# A nanobody against a DUF7736 domain-containing protein

The starting design was a nanobody (VHH) that sat against a DUF7736 domain-containing protein from Alphaproteobacteria, using its three CDR loops and part of its framework. All structures and outcomes here were computed rather than measured, so every statement about binding is a prediction.

Target sequence: MDRLTTEQAAIIGAFTGIACGPFSDIHKLAEQRLGRPIWTHEFAIEGVIVQLREAVREDFLAICATPAPEGDGA

Starting nanobody: EVQLVESGGGLVQPGGSLRLSCAASGYTLSRGLTGWYRQAPGKGREFVAAIEPDGDTYYADSVKGRFTISRDNSKNTVYLQMNSLRAEDTAVYYCAALDYRSFGSTYWGQGTQVTVSS

Folding the sequences together gives this model.
Amino acid sequence: MDRLTTEQAAIIGAFTGIACGPFSDIHKLAEQRLGRPIWTHEFAIEGVIVQLREAVREDFLAICATPAPEGDGA
Amino acid sequence: EVQLVESGGGLVQPGGSLRLSCAASGYTLSRGLTGWYRQAPGKGREFVAAIEPDGDTYYADSVKGRFTISRDNSKNTVYLQMNSLRAEDTAVYYCAALDYRSFGSTYWGQGTQVTVSS
């Protein structure tokens, strides 16, 4: 079974708040997406977590299993 | 069940000192960031000081040079030494533990009152 890519793991961690890879990858992603330096202690403040979750929502939703072919009840 | 229990708060005159303690059970504090936050009446909760697993420390500008955070891993306890206290330091002080594995859910203590009266 293949492991997640580093990017996928960081996106999943950022959206869920549960790290499936190093926290440092999530921290770096947060700085990139929020466009500023972020101290680790800011993650205890709910505002940063909410901003991060919204910043990665579309990336998170794009991580999905390969859809089955679209059939009309084939 | 993670518990963080703060102690050491009280009433002190300006210029005085207090030492706060935060004892943890159910969680090893050296596993993540542990910090102190405070909430004054009519204000939001603000960062005071933090210590990382590697021992690196961080302070809010308003307390830098006056407050010192430390950790005793053998007692699973974090301390905040507060010197040169000012009236504006009056607040409820909260211990918080940020577990890097589940950083979306920070653990918080119940808080300890610090009152600096002139």

Numbering is sequential along each chain, not by an antibody scheme. In CDR3, F103 lay among target G13, G17, F23, I26, F43 and I49, and the loop formed backbone hydrogen bonds with target G17 and A19. CDR1 and CDR2 met target W39, T40 and H41. Framework residues Y37, F47 and W108 together covered target H41, A44 and I45.

## CDR3 and its neighboring loops

The first candidate was L33->E + Y100->L + S102->G. L33 had rested on target T40 and H41, Y100 on target F23 and T40, and S102 had grazed target G17 and I18. It was computed to be strongly unfavorable. No reliable binding pose emerged, so contacts could not explain the loss.

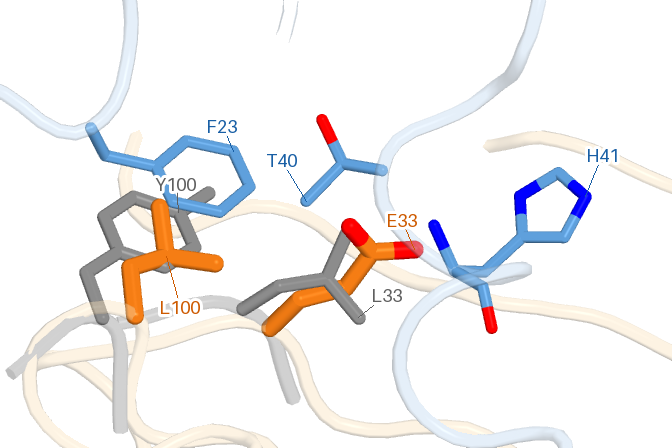
Y100->L and L33->E beside target F23, T40 and H41, with old side chains gray, new ones orange and target residues blue. Dashes in these pictures mark polar contacts in a single prediction; the description keeps to bonds found in a majority of the models.

Next came E52->Y + Y100->W + S102->Q + T106->R, where E52 had brushed target T40 and T106 had leaned on target A44. This too was computed to be highly unfavorable, with an uncertain pose. Every replacement was larger, so crowding was a possible cause.

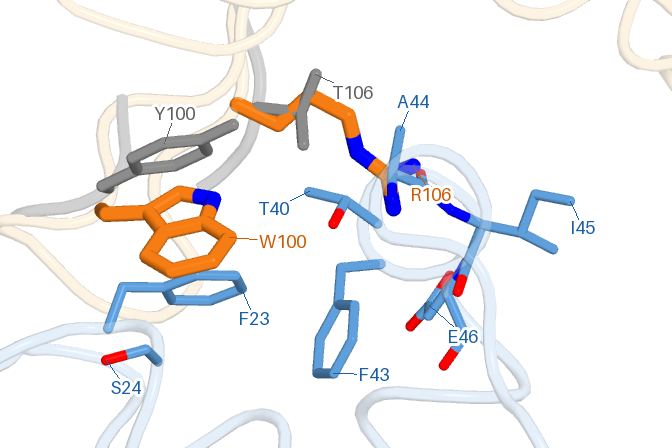
Y100->W and T106->R, overlaid on the earlier pose, near target F23, T40 and A44.

S102->R + F103->Y + G104->E altered the ring in the target's hydrophobic pocket and the glycine bonded to target G17. The computed effect was unfavorable. The backbone bonds survived, Y103 added a hydrogen bond to the backbone of target G13, and E104 lay against target G17. The new bond may not have repaid the cost of burying a hydroxyl.

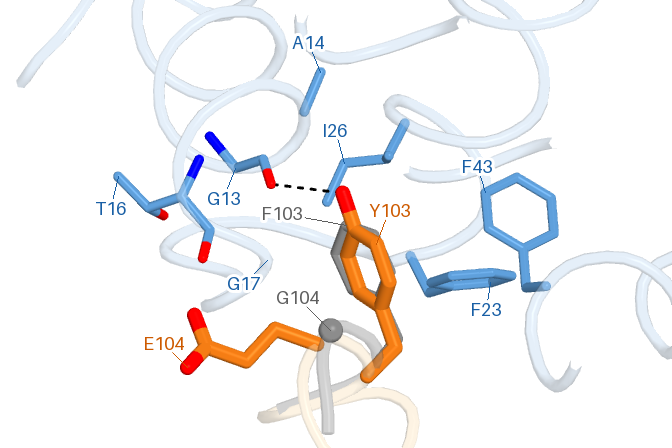
F103->Y and G104->E among target G13, G17, F23, I26 and F43.

Y58->W + S102->R + F103->Y + G104->V revisited those positions and enlarged the ring touching target W39. It was computed to be unfavorable. W58 kept that contact, Y103 bonded to the backbones of target G13 and A14, and V104 reached target G17 and I49. Again, a buried hydroxyl or the loss of glycine's flexibility may have outweighed the added contacts.

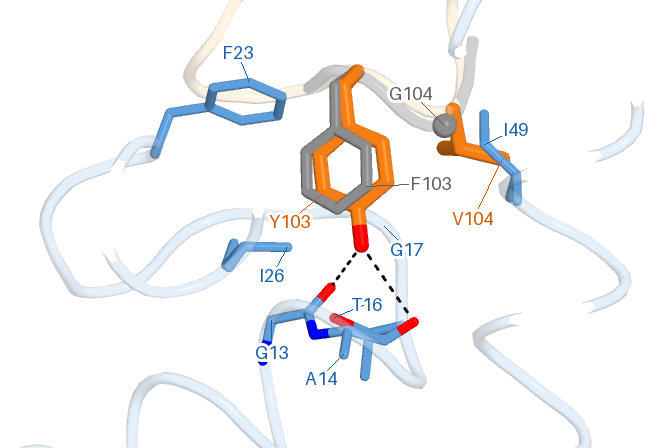
F103->Y and G104->V beside target G13, A14, G17 and I49.

## Around target T40 and F23

In R31->T + L33->V + Y58->E + S102->R, the outgoing R31 had no lasting target contact, while L33 and Y58 covered target W39 through H41. The result was computed to be unfavorable. V33 retained leucine's partners, E58 met target W39 and H41, binder A50 reached target H41, and binder E52 hydrogen-bonded to target T40. These contacts did not explain the decline.

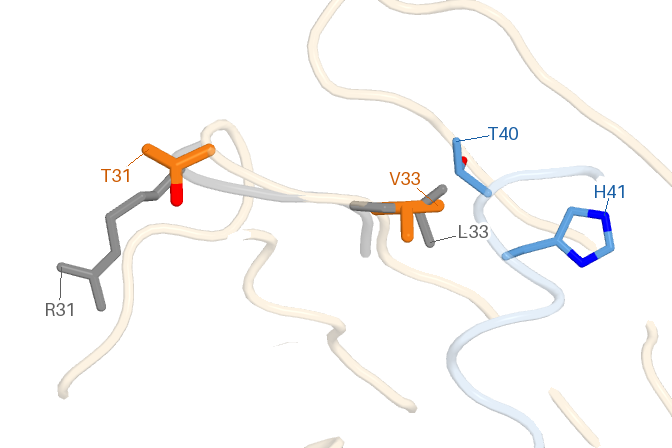
L33->V and R31->T with target T40 and H41.

L33->R + L98->F + Y100->S + F103->V replaced several packing residues, including L98 against target F43 and F103 in the pocket. Computed to be strongly unfavorable, it could not be placed with confidence. Shrinking both CDR3 aromatics may have left target F23 poorly covered.

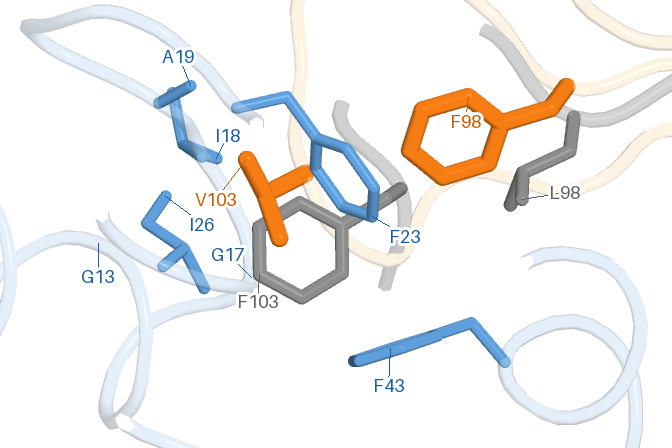
F103->V and L98->F, overlaid on the earlier pose, near target F23, I26 and F43.

Y58->W + Y100->I + R101->Y changed the tyrosines on target W39, F23 and T40, plus R101, whose backbone bonded to target A19. The combination was computed to be unfavorable. W58 stayed on target W39, and Y101 kept its bond while packing against target A19. I100 held target F23 but left target T40 to binder L98, and F103 lost target G13. No single cause stood out.

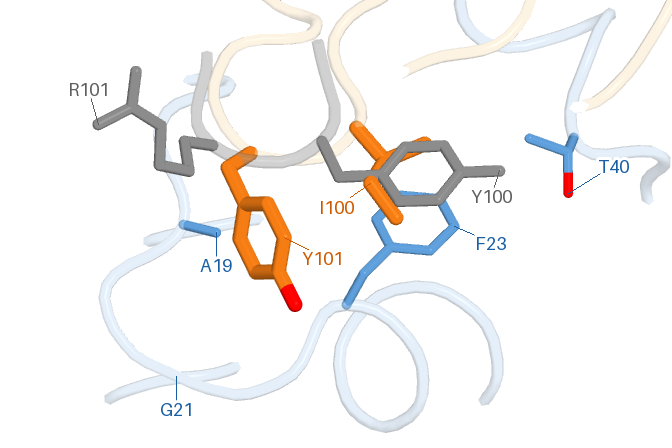
R101->Y and Y100->I beside target A19, G21, F23 and T40.

T28->I + L33->Q + S102->R combined a position without steady contact, the leucine on target T40 and H41, and the serine skimming target G17 and I18. It was computed to be favorable and replaced the start as the best design so far. Q33 hydrogen-bonded to target T40 while still resting on target H41, and binder E52 also bonded to that threonine. R102 remained peripheral. Polar partners for the threonine hydroxyl plausibly helped, although no edit was tested alone.

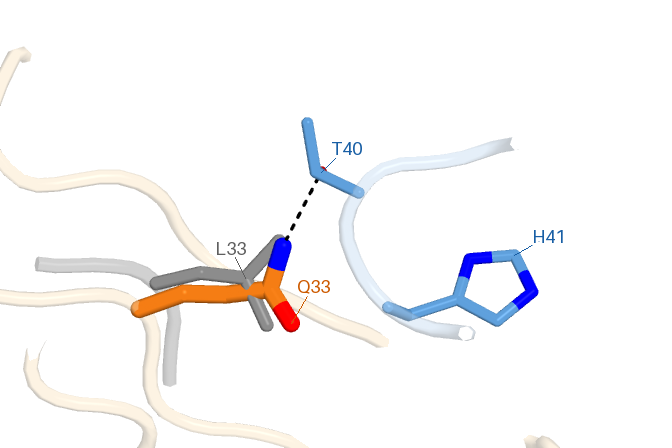
L33->Q beside target T40 and H41.

On that new background, L98->R + Y100->F + R101->K changed residues touching target F43, F23, T40 and A19. The computed outcome was very unfavorable, with no dependable pose. A charge beside the nonpolar ring of target F43 was one possible problem.

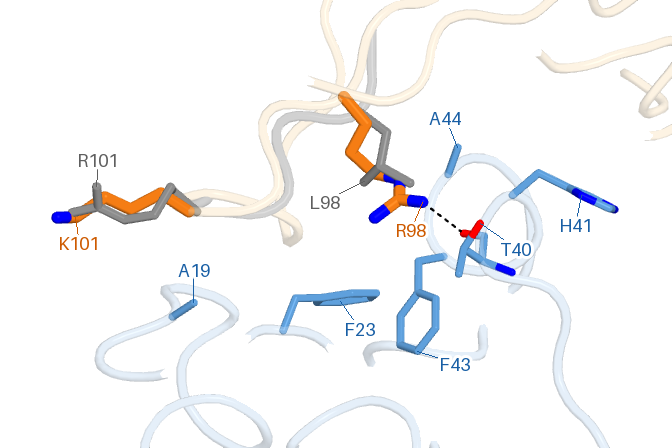
L98->R and R101->K near target A19, F23, F43 and A44.

G32->D + Y100->L + R101->M followed. G32 had no steady contact, Y100 lay on target F23 and T40, and R101 bonded to target A19. These edits were computed to be favorable and were carried forward. L100 kept tyrosine's partners, while M101 preserved the backbone bond and added packing against target A19 and F23. Binder L98 shifted from target F43 to A44, E52 lost its bond to target T40, and F103 lost target G13. Methionine's flexible, nonpolar chain may have outweighed those losses. Y100->L had also appeared in the first candidate, showing why an edit cannot be judged from one combination.

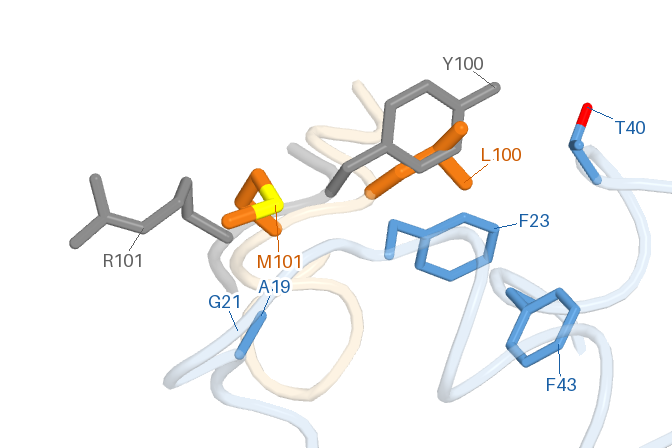
R101->M and Y100->L beside target A19, F23, T40 and F43.

## CDR2 and the hydrophobic pocket

E52->R + P53->K + T57->I + Y58->E reworked CDR2. By then E52 only brushed target T40, and the others, including Y58, had no persistent contact. Computed to be favorable, this became the best design so far. R52 hydrogen-bonded to target T40, E58 lay against target W39 and H41, and L98 regained target F43. Re-engaging CDR2 probably helped, though Y58->E had earlier belonged to an unfavorable set.

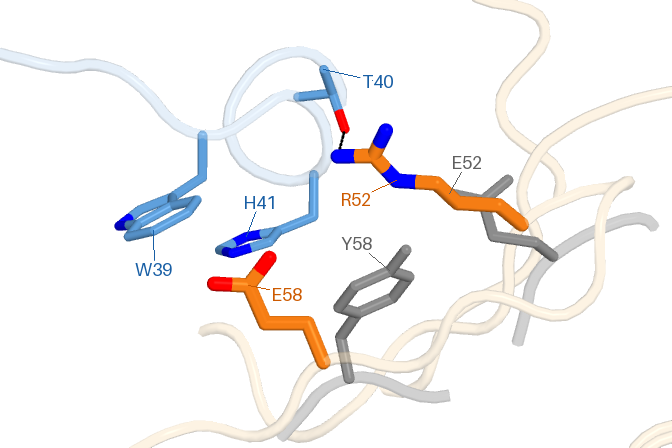
Y58->E and E52->R beside target W39, T40 and H41.

E58->D + L98->I + F103->N + G104->Q shortened that glutamate, reshaped the leucine now on target H41, F43 and A44, and replaced the pocket ring and its neighboring glycine. It was computed to be strongly unfavorable, and its pose was unresolved. Small, polar asparagine probably suited the hydrophobic pocket poorly.

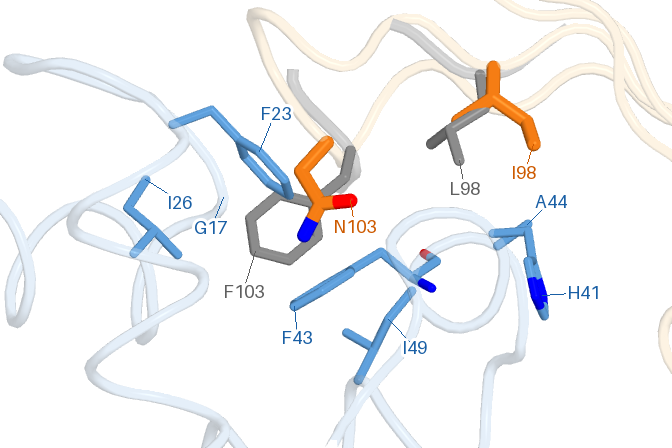
F103->N and L98->I among target F23, I26, F43, A44 and I49.

A50->R + E58->K + L98->I + F103->T covered similar ground, adding an alanine that grazed target H41. Another highly unfavorable computed result followed, without a trustworthy pose. Threonine may have underfilled the pocket, and arginine may have crowded target H41.

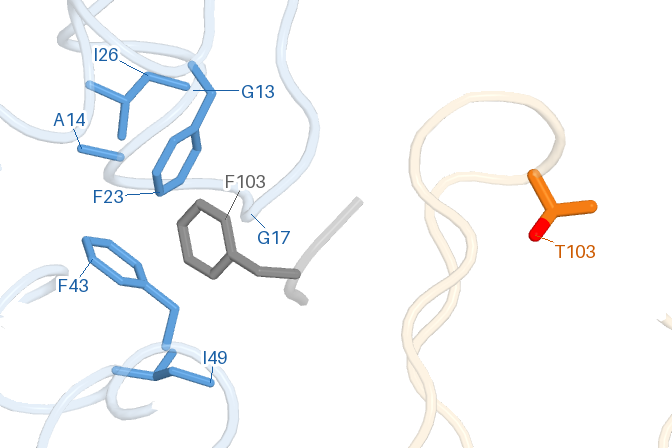
F103->T, overlaid on the earlier pose, among target G13, F23, I26, F43 and I49.

## The surface from target A19 to T40

Q33->K + L100->V + M101->P changed the glutamine bonded to target T40 and the pair covering target F23. The candidate was computed to be very unfavorable and had no reliable placement. Proline lacks a backbone NH and restricts loop shape, so it may have disrupted the pairing with target A19.

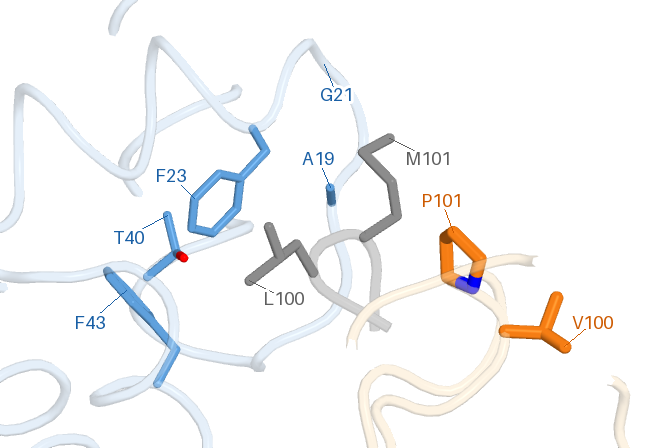
M101->P and L100->V, overlaid on the earlier pose, near target A19, F23 and T40.

In R52->K + L98->H + M101->F + R102->K, the old residues had supplied a bond to target T40, packing around target F43 and F23, and light contact with target G17 and I18. Their replacement was computed to be strongly unfavorable. The pose was uncertain, but rigid rings may have fitted less well than leucine and methionine.

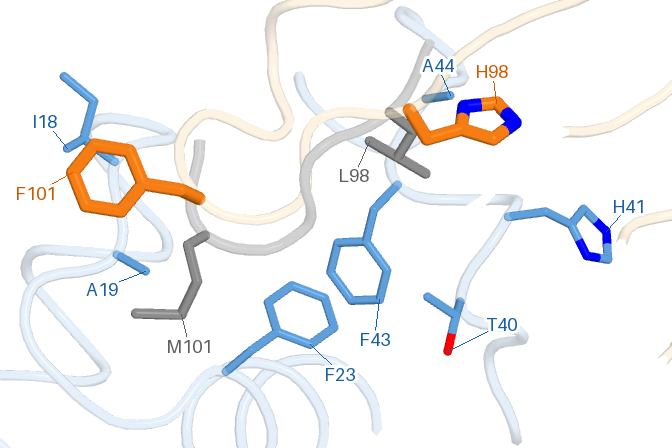
M101->F and L98->H near target A19, F23, H41 and F43.

I28->T + Q33->G + L100->Y + M101->R restored starting residues at noncontacting position 28 and beside target F23, and removed the glutamine bonded to target T40. The computed effect was highly unfavorable, with no settled pose. Losing both glutamine's bond and methionine's packing was a plausible explanation.

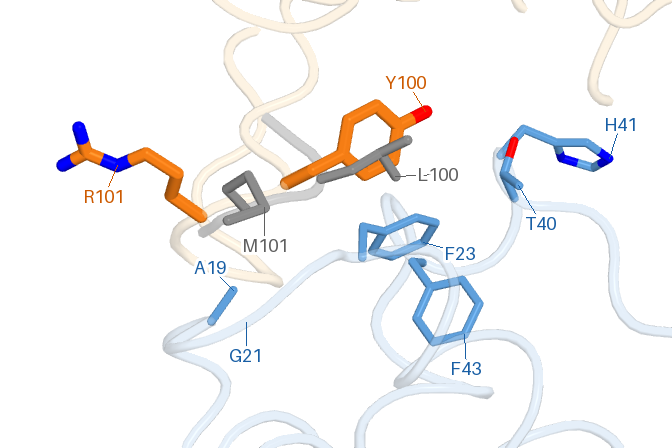
L100->Y and M101->R beside target A19, F23, T40 and F43.

## The whole interface

The best design overall carried T28->I + G32->D + L33->Q + E52->R + P53->K + T57->I + Y58->E + Y100->L + R101->M + S102->R. It was computed to be far more favorable than the start, with a confidently modeled interface.

Final nanobody: EVQLVESGGGLVQPGGSLRLSCAASGYILSRDQTGWYRQAPGKGREFVAAIRKDGDIEYADSVKGRFTISRDNSKNTVYLQMNSLRAEDTAVYYCAALDLMRFGSTYWGQGTQVTVSS

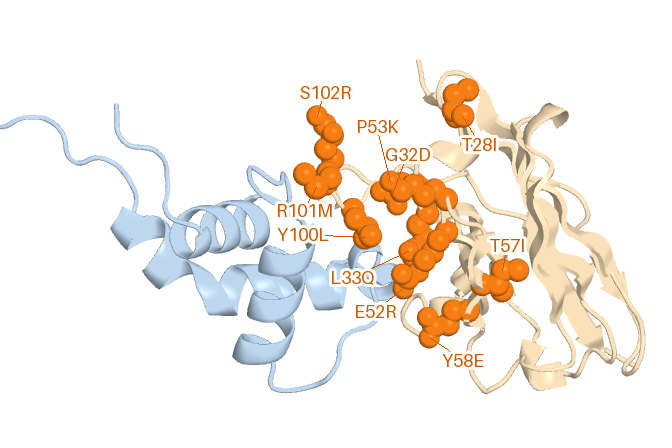
The final complex, with the target pale blue, the binder pale orange and side chains that differ from the start as orange spheres.

The predictions favored a binder with F103 in the hydrophobic pocket, G104 beside it, and CDR3 backbone bonds to target G17 and A19. Around this core they favored nonpolar, nonaromatic L98, L100 and M101 over target A19, F23 and F43. At the more polar patch they favored hydrogen-bonding Q33 and R52 at target T40, with E58 along target W39 and H41. Framework aromatics Y37, F47 and W108 completed the interface but were never varied.

The predictions argued against combinations that shrank F103 or made it polar, replaced G104 or L98, or put proline at binder position 101 or a charge at 33. Because edits always came in groups, these preferences applied most securely to the combinations tried.